Variants of an antibody Fv against SsrA-binding protein

Our target is bacterial SsrA-binding protein: MNSKKQQGDGEKIVAANRKAFHDYFILERLEVGIALVGSEMRPCREGRVTLKDSYAEEIGGQLWLHDMHIGSNPFSNRMDHEPERKRRLLAHKSEIIKWGYKVRTSSMTIVPLKVYFKNGKVKVELGLAKGKAKYDKREALQKKDAKRDAERELGGRY

We start from this Fv, numbered sequentially along each chain: VH: QVQLVQSGAEVKKPGASVKVSCKASGYTFTDDFINWVRQAPGQGLEWMGWIYPGEGFANYAQKVQGRVTMTADTSTSTAYMDLRSLRSDDTAVYYCARVYRPDDDIGIDVWGQGTTVTVSS VL: DIVMTQTPLSLSVTPGQPASISCKSSQSLDYGDKKAWLYWYLQKPGQPPQLLIYKVSNRFSGVPDRFSGSGSGTDFTLKISRVEAEDVGIYYCMQDFNSSLTFGQGTKVEIK

Structure prediction before any mutation:
């Protein structure tokens, strides 16, 4: 009883993307919204989501999340969703433009790091990420420099 | 040889906090994830969360969200789990456990020896 | 959370006989054609858990070949072809589908 009120920060973790840290150096993070359909809400509350192998991209001034899996809702009757449908992400235009530019001009990608409920809404934390070479341990120090450059280009705050 | 060595047993009163340490050796501490798993007396395993020491990113189980903080000190290769507002049902053995990042498919492959935390009024 | 349900919760086995433990998840743990994020652990008396099987059917290093795992979707099985005295303990399945891990409630294996 008391723990729910004392613990009421509003965040409930739905899924985390541990594999992303295996595959990438995470240079910057950004909280965004996500456009869900009604049949997706209950699966999200129940943790029936995986972010493994998902990614986001900027297309035409909008940010789209690919290959996020949200499990079927058998109680949604005829309004059920495709589990891996493309979903629009909700971010400020300036943020979309900055990250789209970084991806287009550098060897970077955008990956989701976690999905969570915040104040009754589903949020996604995105990472601006640079891939790790399997054999290239020497680049670890050089990627520190790329991280600093990315932070300067993004305005240093996200 | 990979090892996770945990701090000693703790006895606490309800409402207090406990901070369990987990010192890693035999691998690069910042490369792999550290999970915390607890086991109440006569009960099963309950996952509490993980931290990625390389980035400081953490993910917590919903049951303990808001009461737990997981941290890492990369200079000493030590992970910490700080559980606040203790209740008697937090009495358990607390384990730290590694997930090998380069082959995440293996899951948890190394466990610490466990730390007994007793919460009694 | 993804709920993991084990049956039986307790198993008494004559030495040298087979044992079988079932684990059911509240949702599919498959992702495309890849093997599910399903794991098996053994906790011997007085010890921390140890990894036996990862990704449904792969034996971890040093695990005897009398242990085998199988299954897909929501239904998974751990088999011990011939139970030995050292196999006594509590067996747990675990899922890692969403990187928020959950364990089954455990199956205690004893020797008759």

All the structures and binding effects here come from computation, not measurement.

Round one is light-chain F97→K, and this variant is predicted to bind less strongly than the start. The phenylalanine, in CDR-L3, lies against target V49, T50 and H69, and its backbone hydrogen-bonds to T50. With lysine, no reliable pose emerges, so we can only infer that a flexible, charged side chain replaces the ring poorly. The start remains the incumbent, our best design so far.

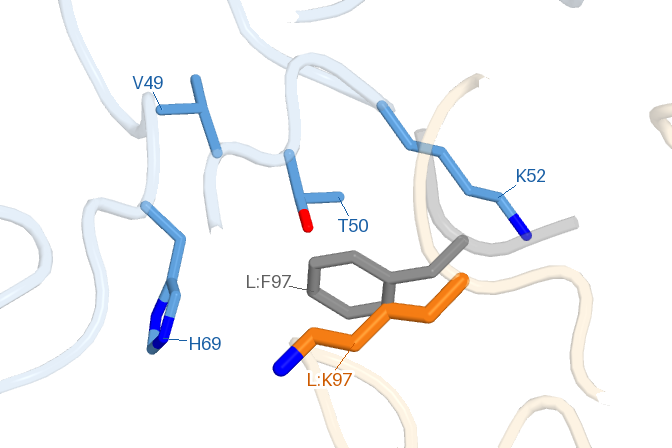
Light-chain F97→K, with the old side chain in gray, the new one in orange, and target V49, T50, K52 and H69 in blue. These views use one predicted model apiece and draw its polar contacts as dashes; the text follows the consensus of the predictions, so the two can differ.

In round two, under light-chain F97→R, interaction with the target is predicted to be disfavoured. Again the binder cannot be placed with confidence. Arginine gives up the same ring and brings positive charge toward target R48 and K52, which may repel it.

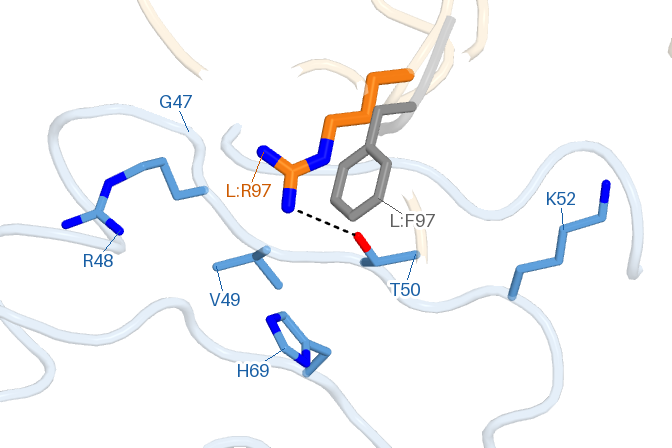
Light-chain F97→R beside target R48, V49, T50, K52 and H69.

Round three. Were the binder to take on heavy-chain W50→D + V99→D, the expected result would be improved binding. The CDR-H2 tryptophan rests on target A16, while the CDR-H3 valine only grazes target R18. After the swaps, the pose shifts and both aspartates form salt bridges with R18. Pairing with that helical arginine plausibly explains the gain, though this round cannot divide the credit. The variant becomes the incumbent.

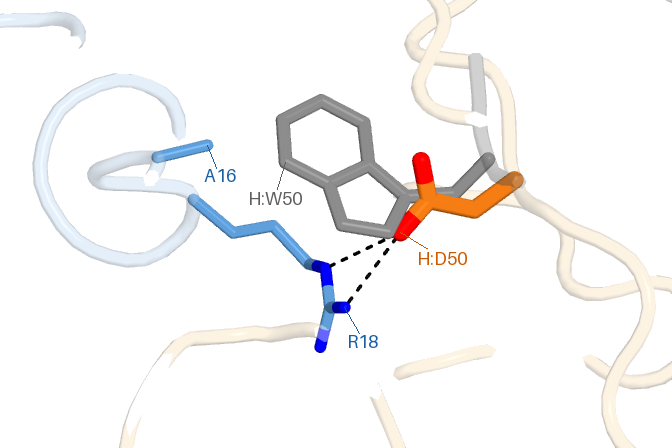
Heavy-chain W50→D with target A16 and R18.

In round four we look at light-chain F97→Q, and the predicted call is sharply reduced binding. In the incumbent, the ring covers target R48, V49, T50 and H69. Glutamine yields no trustworthy pose. Since it is neutral, charge alone cannot explain the losses at this position, and the missing aromatic surface is the likelier common cause.

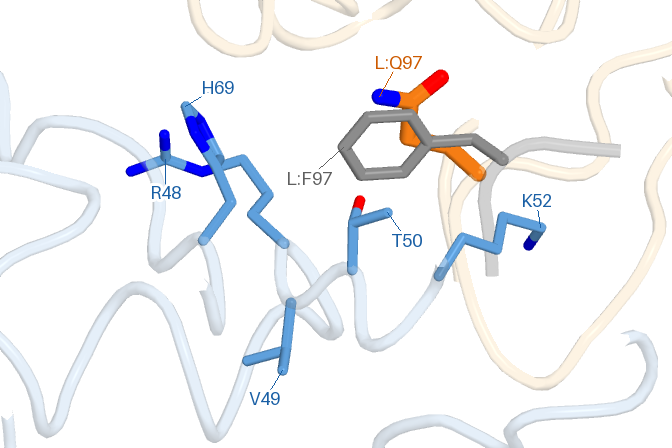
Light-chain F97→Q among target R48, V49, T50, K52 and H69.

In round five, with light-chain Y31→L + G32→D, the binder is modelled to hold the target far less firmly. In CDR-L1, the tyrosine leans on target T50, K52 and H69, and the glycine backbone hydrogen-bonds to target E84. The variant has no dependable pose. Leucine may cover too little, or aspartate may be repelled by target D53 and E84. We keep neither.

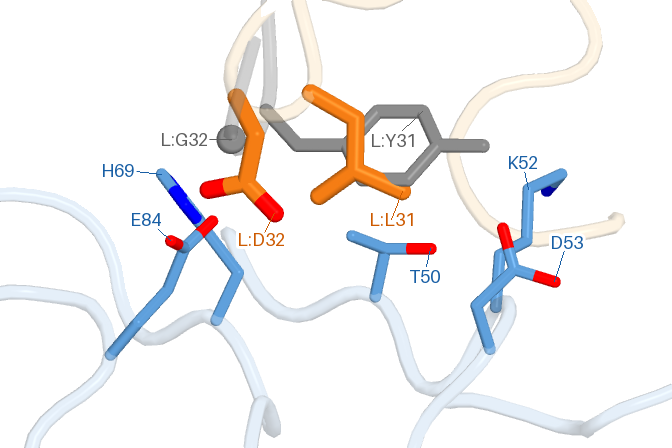
Light-chain Y31→L + G32→D, overlaid on the earlier pose, with target T50, K52, D53, H69 and E84.

Round six is light-chain G32→R + W37→D, a variant predicted to bind more strongly. The arginine keeps the backbone bond to target E84 and settles against that residue. It also forms a salt bridge with target D53 and hydrogen-bonds to the backbones of target K52 and D67. At light-chain 37, packing against target K19 and K52 gives way to a salt bridge with K52. Both swaps meet an opposite charge, which seems to outweigh a lost bridge between heavy-chain D105 and target K19. We carry both forward.

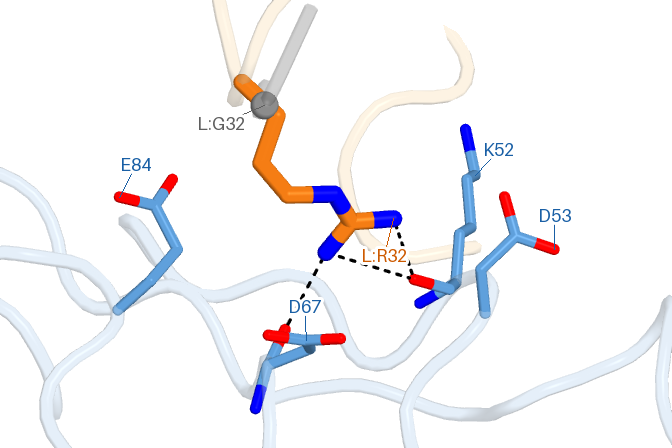
Light-chain G32→R with target K52, D53, D67 and E84.

In round seven, under heavy-chain F33→Y + Y52→V, interaction is predicted to be strongly disfavoured. The new CDR-H1 tyrosine gains a hydrogen bond to target R18 but loses the phenylalanine's contact with target F21. In CDR-H2, valine still touches F21, but the old tyrosine's hydrogen bonds to the F21 backbone and target K132 disappear, and the pose shifts. A looser grip around F21 may be the cost, and the incumbent stays.

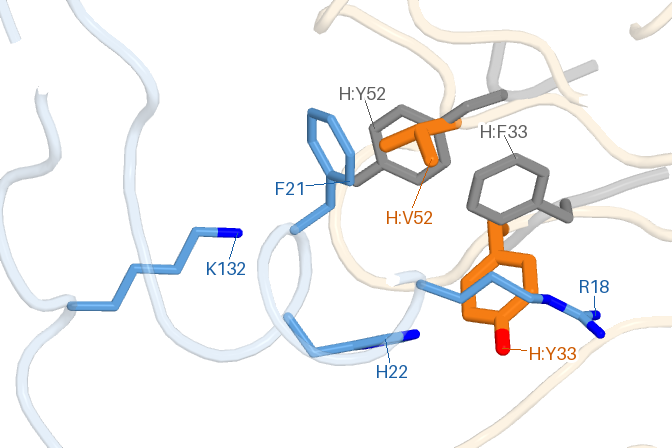
Heavy-chain F33→Y + Y52→V with target R18, F21, H22 and K132.

Round eight. Were the binder to adopt heavy-chain N59→R + light-chain Y31→T, we would expect a loss of binding. The CDR-H2 asparagine only brushes target Q7 and A16. In a different pose, arginine reaches the strand residues I13 and A15 of the target, but sits near the like charge of R18. Threonine, meanwhile, keeps none of the tyrosine's contacts with target T50, K52 and H69. Either swap could be responsible.

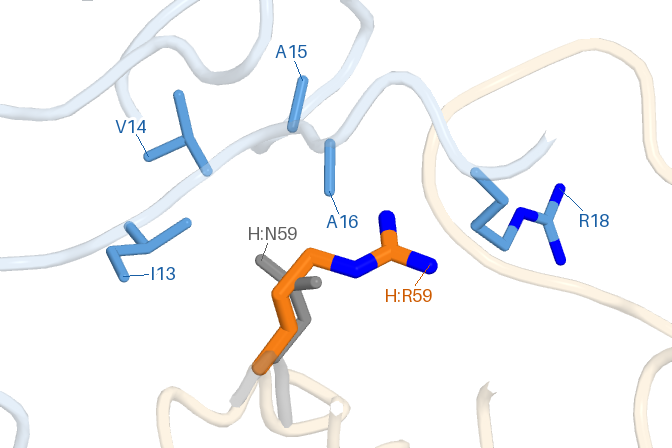
Heavy-chain N59→R, with the old binder overlaid on the new pose, beside target I13, A15, A16 and R18.

In round nine we look at heavy-chain D31→N + D50→T, and the prediction is reduced binding. Position 31, in CDR-H1, loses its backbone hydrogen bond to target H22. Threonine at 50 hardly reaches target R18, so that salt bridge goes, and the pose shifts. A small neutral residue may offer R18 too little, but we cannot separate the two swaps.

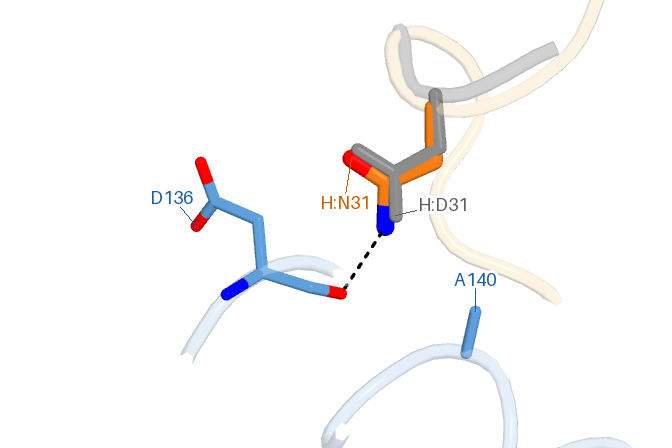
Heavy-chain D31→N, with the old binder overlaid on the new pose, and target D136 and A140.

In round ten, with heavy-chain Y52→L + light-chain Y31→R, the binder is computed to hold the target much less firmly. One tyrosine serves target F21 and K132, the other target T50, K52 and H69. Without them we get no reliable pose. Every variant replacing either has fared worse, which suggests both matter, although neither has been changed alone.

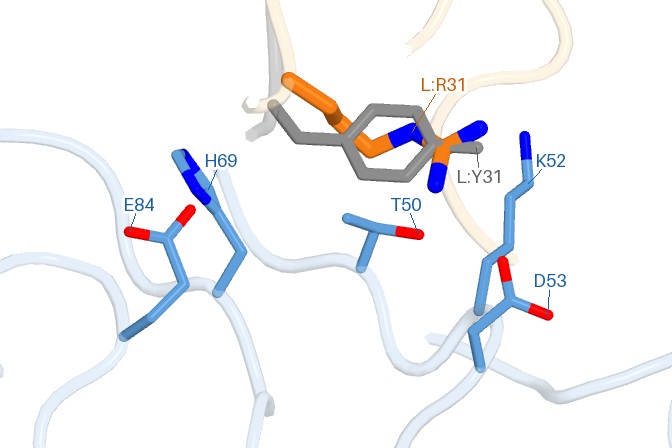
Light-chain Y31→R, overlaid on the earlier pose, with target T50, K52, D53, H69 and E84.

Round eleven is heavy-chain P102→S, which is expected to bind about as strongly as the incumbent. This CDR-H3 proline merely skims target H22, and serine makes no lasting contact. Little seems to be at stake, and we keep the proline.

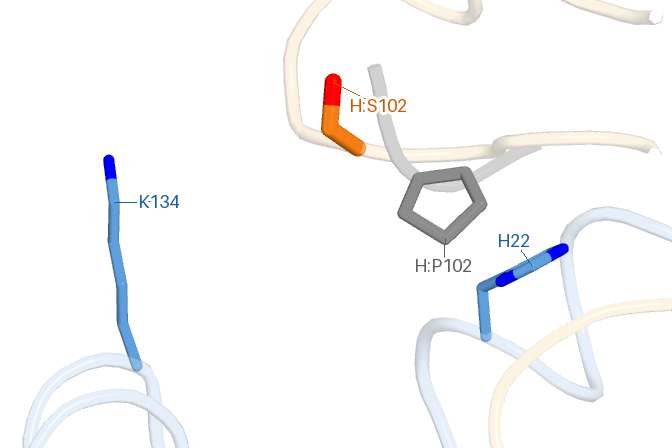
Heavy-chain P102→S with target H22 and K134.

In round twelve, under heavy-chain D50→W, interaction is predicted to be favoured. The starting tryptophan returns, trading a salt bridge with target R18 for packing against both A16 and R18. As the pose shifts, heavy-chain F57, N59 and R101 pick up target A16, I13 and K19, respectively. With heavy-chain D99 and light-chain D96 already pairing with R18, a broad ring may be worth more than another acid, while threonine offers neither. This hints that heavy-chain V99→D drives the gain in round three, though the light chain has changed since. This variant is our new incumbent.

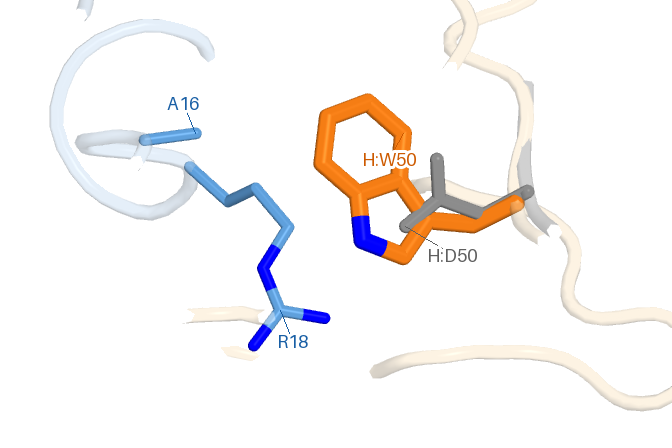
Heavy-chain D50→W, with the old binder overlaid on the new pose, beside target A16 and R18.

Round thirteen. Were the binder to take on heavy-chain D32→L + light-chain Q27→N, we would expect essentially no change in binding. Aspartate and leucine alike scarcely meet target H22, and the shorter amide in CDR-L1 still rests against target R48. The pose shifts, but both positions keep their roles, and the incumbent stands.

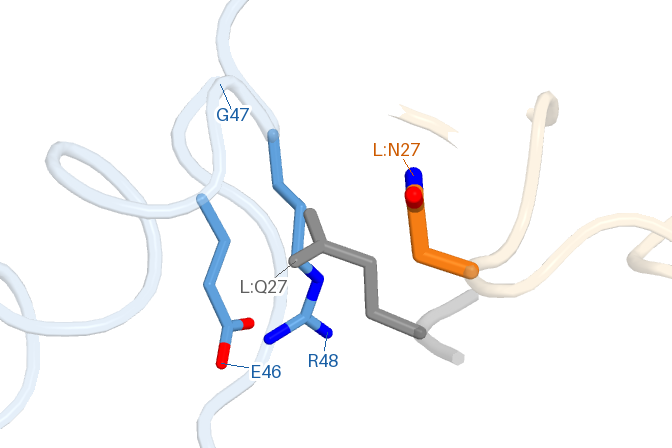
Light-chain Q27→N with target E46, G47 and R48.

In round fourteen we look at heavy-chain D103→G + light-chain F97→L, and the predicted call is greatly reduced binding. Glycine gains a backbone hydrogen bond to target K19, where the CDR-H3 aspartate has no stable partner. Leucine keeps the backbone bond to target T50 but loses the ring's packing against R48, V49 and T50, and the pose shifts. The earlier single swaps point to the lost ring, though glycine could also loosen its loop.

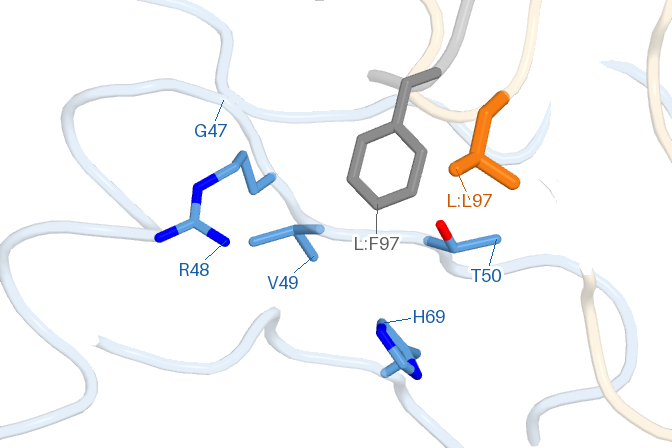
Light-chain F97→L with target G47, R48, V49, T50 and H69.

In round fifteen, with light-chain D96→S, the binder is modelled to hold the target far less firmly. This CDR-L3 residue's salt bridge with target R18 gives way to a backbone hydrogen bond. The pose shifts, and light-chain R32 loses its bonds to target K52, D53 and E84. The aspartate apparently both pairs with R18 and positions the light chain, so we keep it.

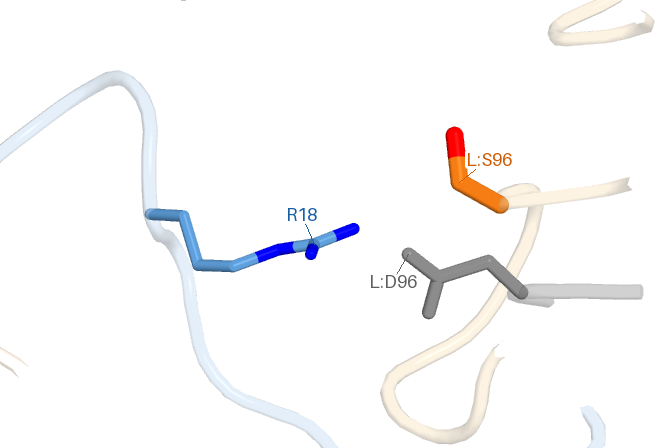
Light-chain D96→S with target R18.

The best design overall is the incumbent from round twelve: VH: QVQLVQSGAEVKKPGASVKVSCKASGYTFTDDFINWVRQAPGQGLEWMGWIYPGEGFANYAQKVQGRVTMTADTSTSTAYMDLRSLRSDDTAVYYCARDYRPDDDIGIDVWGQGTTVTVSS VL: DIVMTQTPLSLSVTPGQPASISCKSSQSLDYRDKKADLYWYLQKPGQPPQLLIYKVSNRFSGVPDRFSGSGSGTDFTLKISRVEAEDVGIYYCMQDFNSSLTFGQGTKVEIK

It differs from the start by heavy-chain V99→D + light-chain G32→R + light-chain W37→D. It is predicted to bind far better, with a confidently modelled interface.

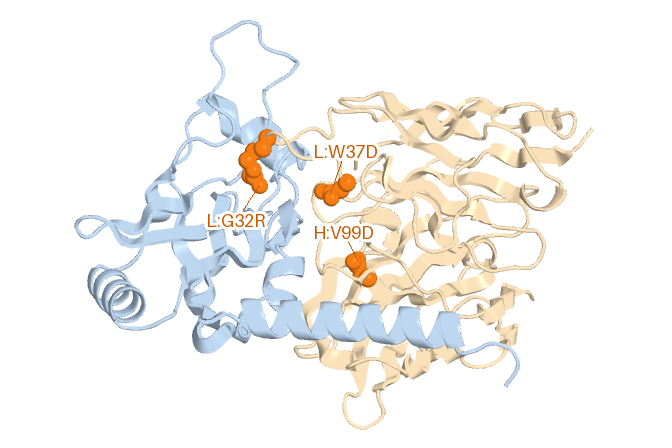
The whole final complex, with the target pale blue, the binder pale orange, and side chains that differ from the start as orange spheres.

So what does this target want? The predictions favour surrounding target R18 with both charge and rings: acids at heavy-chain 99 and light-chain 96, tryptophan at heavy-chain 50 and phenylalanine at heavy-chain 33. They favour aromatic cover for target F21, including heavy-chain Y52 and F57, and for the target loop from R48 to K52, through light-chain F97 and probably Y31. They also favour arginine at light-chain 32, facing target D53 and E84. It arrives together with light-chain D37, whose own contribution is uncertain and whose salt bridge is not among the final contacts.

The predictions argue against replacing light-chain F97 with a positive, polar or probably even aliphatic side chain, neutralising light-chain D96, or giving up the tyrosines at heavy-chain 52 and light-chain 31. Heavy-chain 32 and 102 and light-chain 27 appear more forgiving, at least for the swaps we have seen.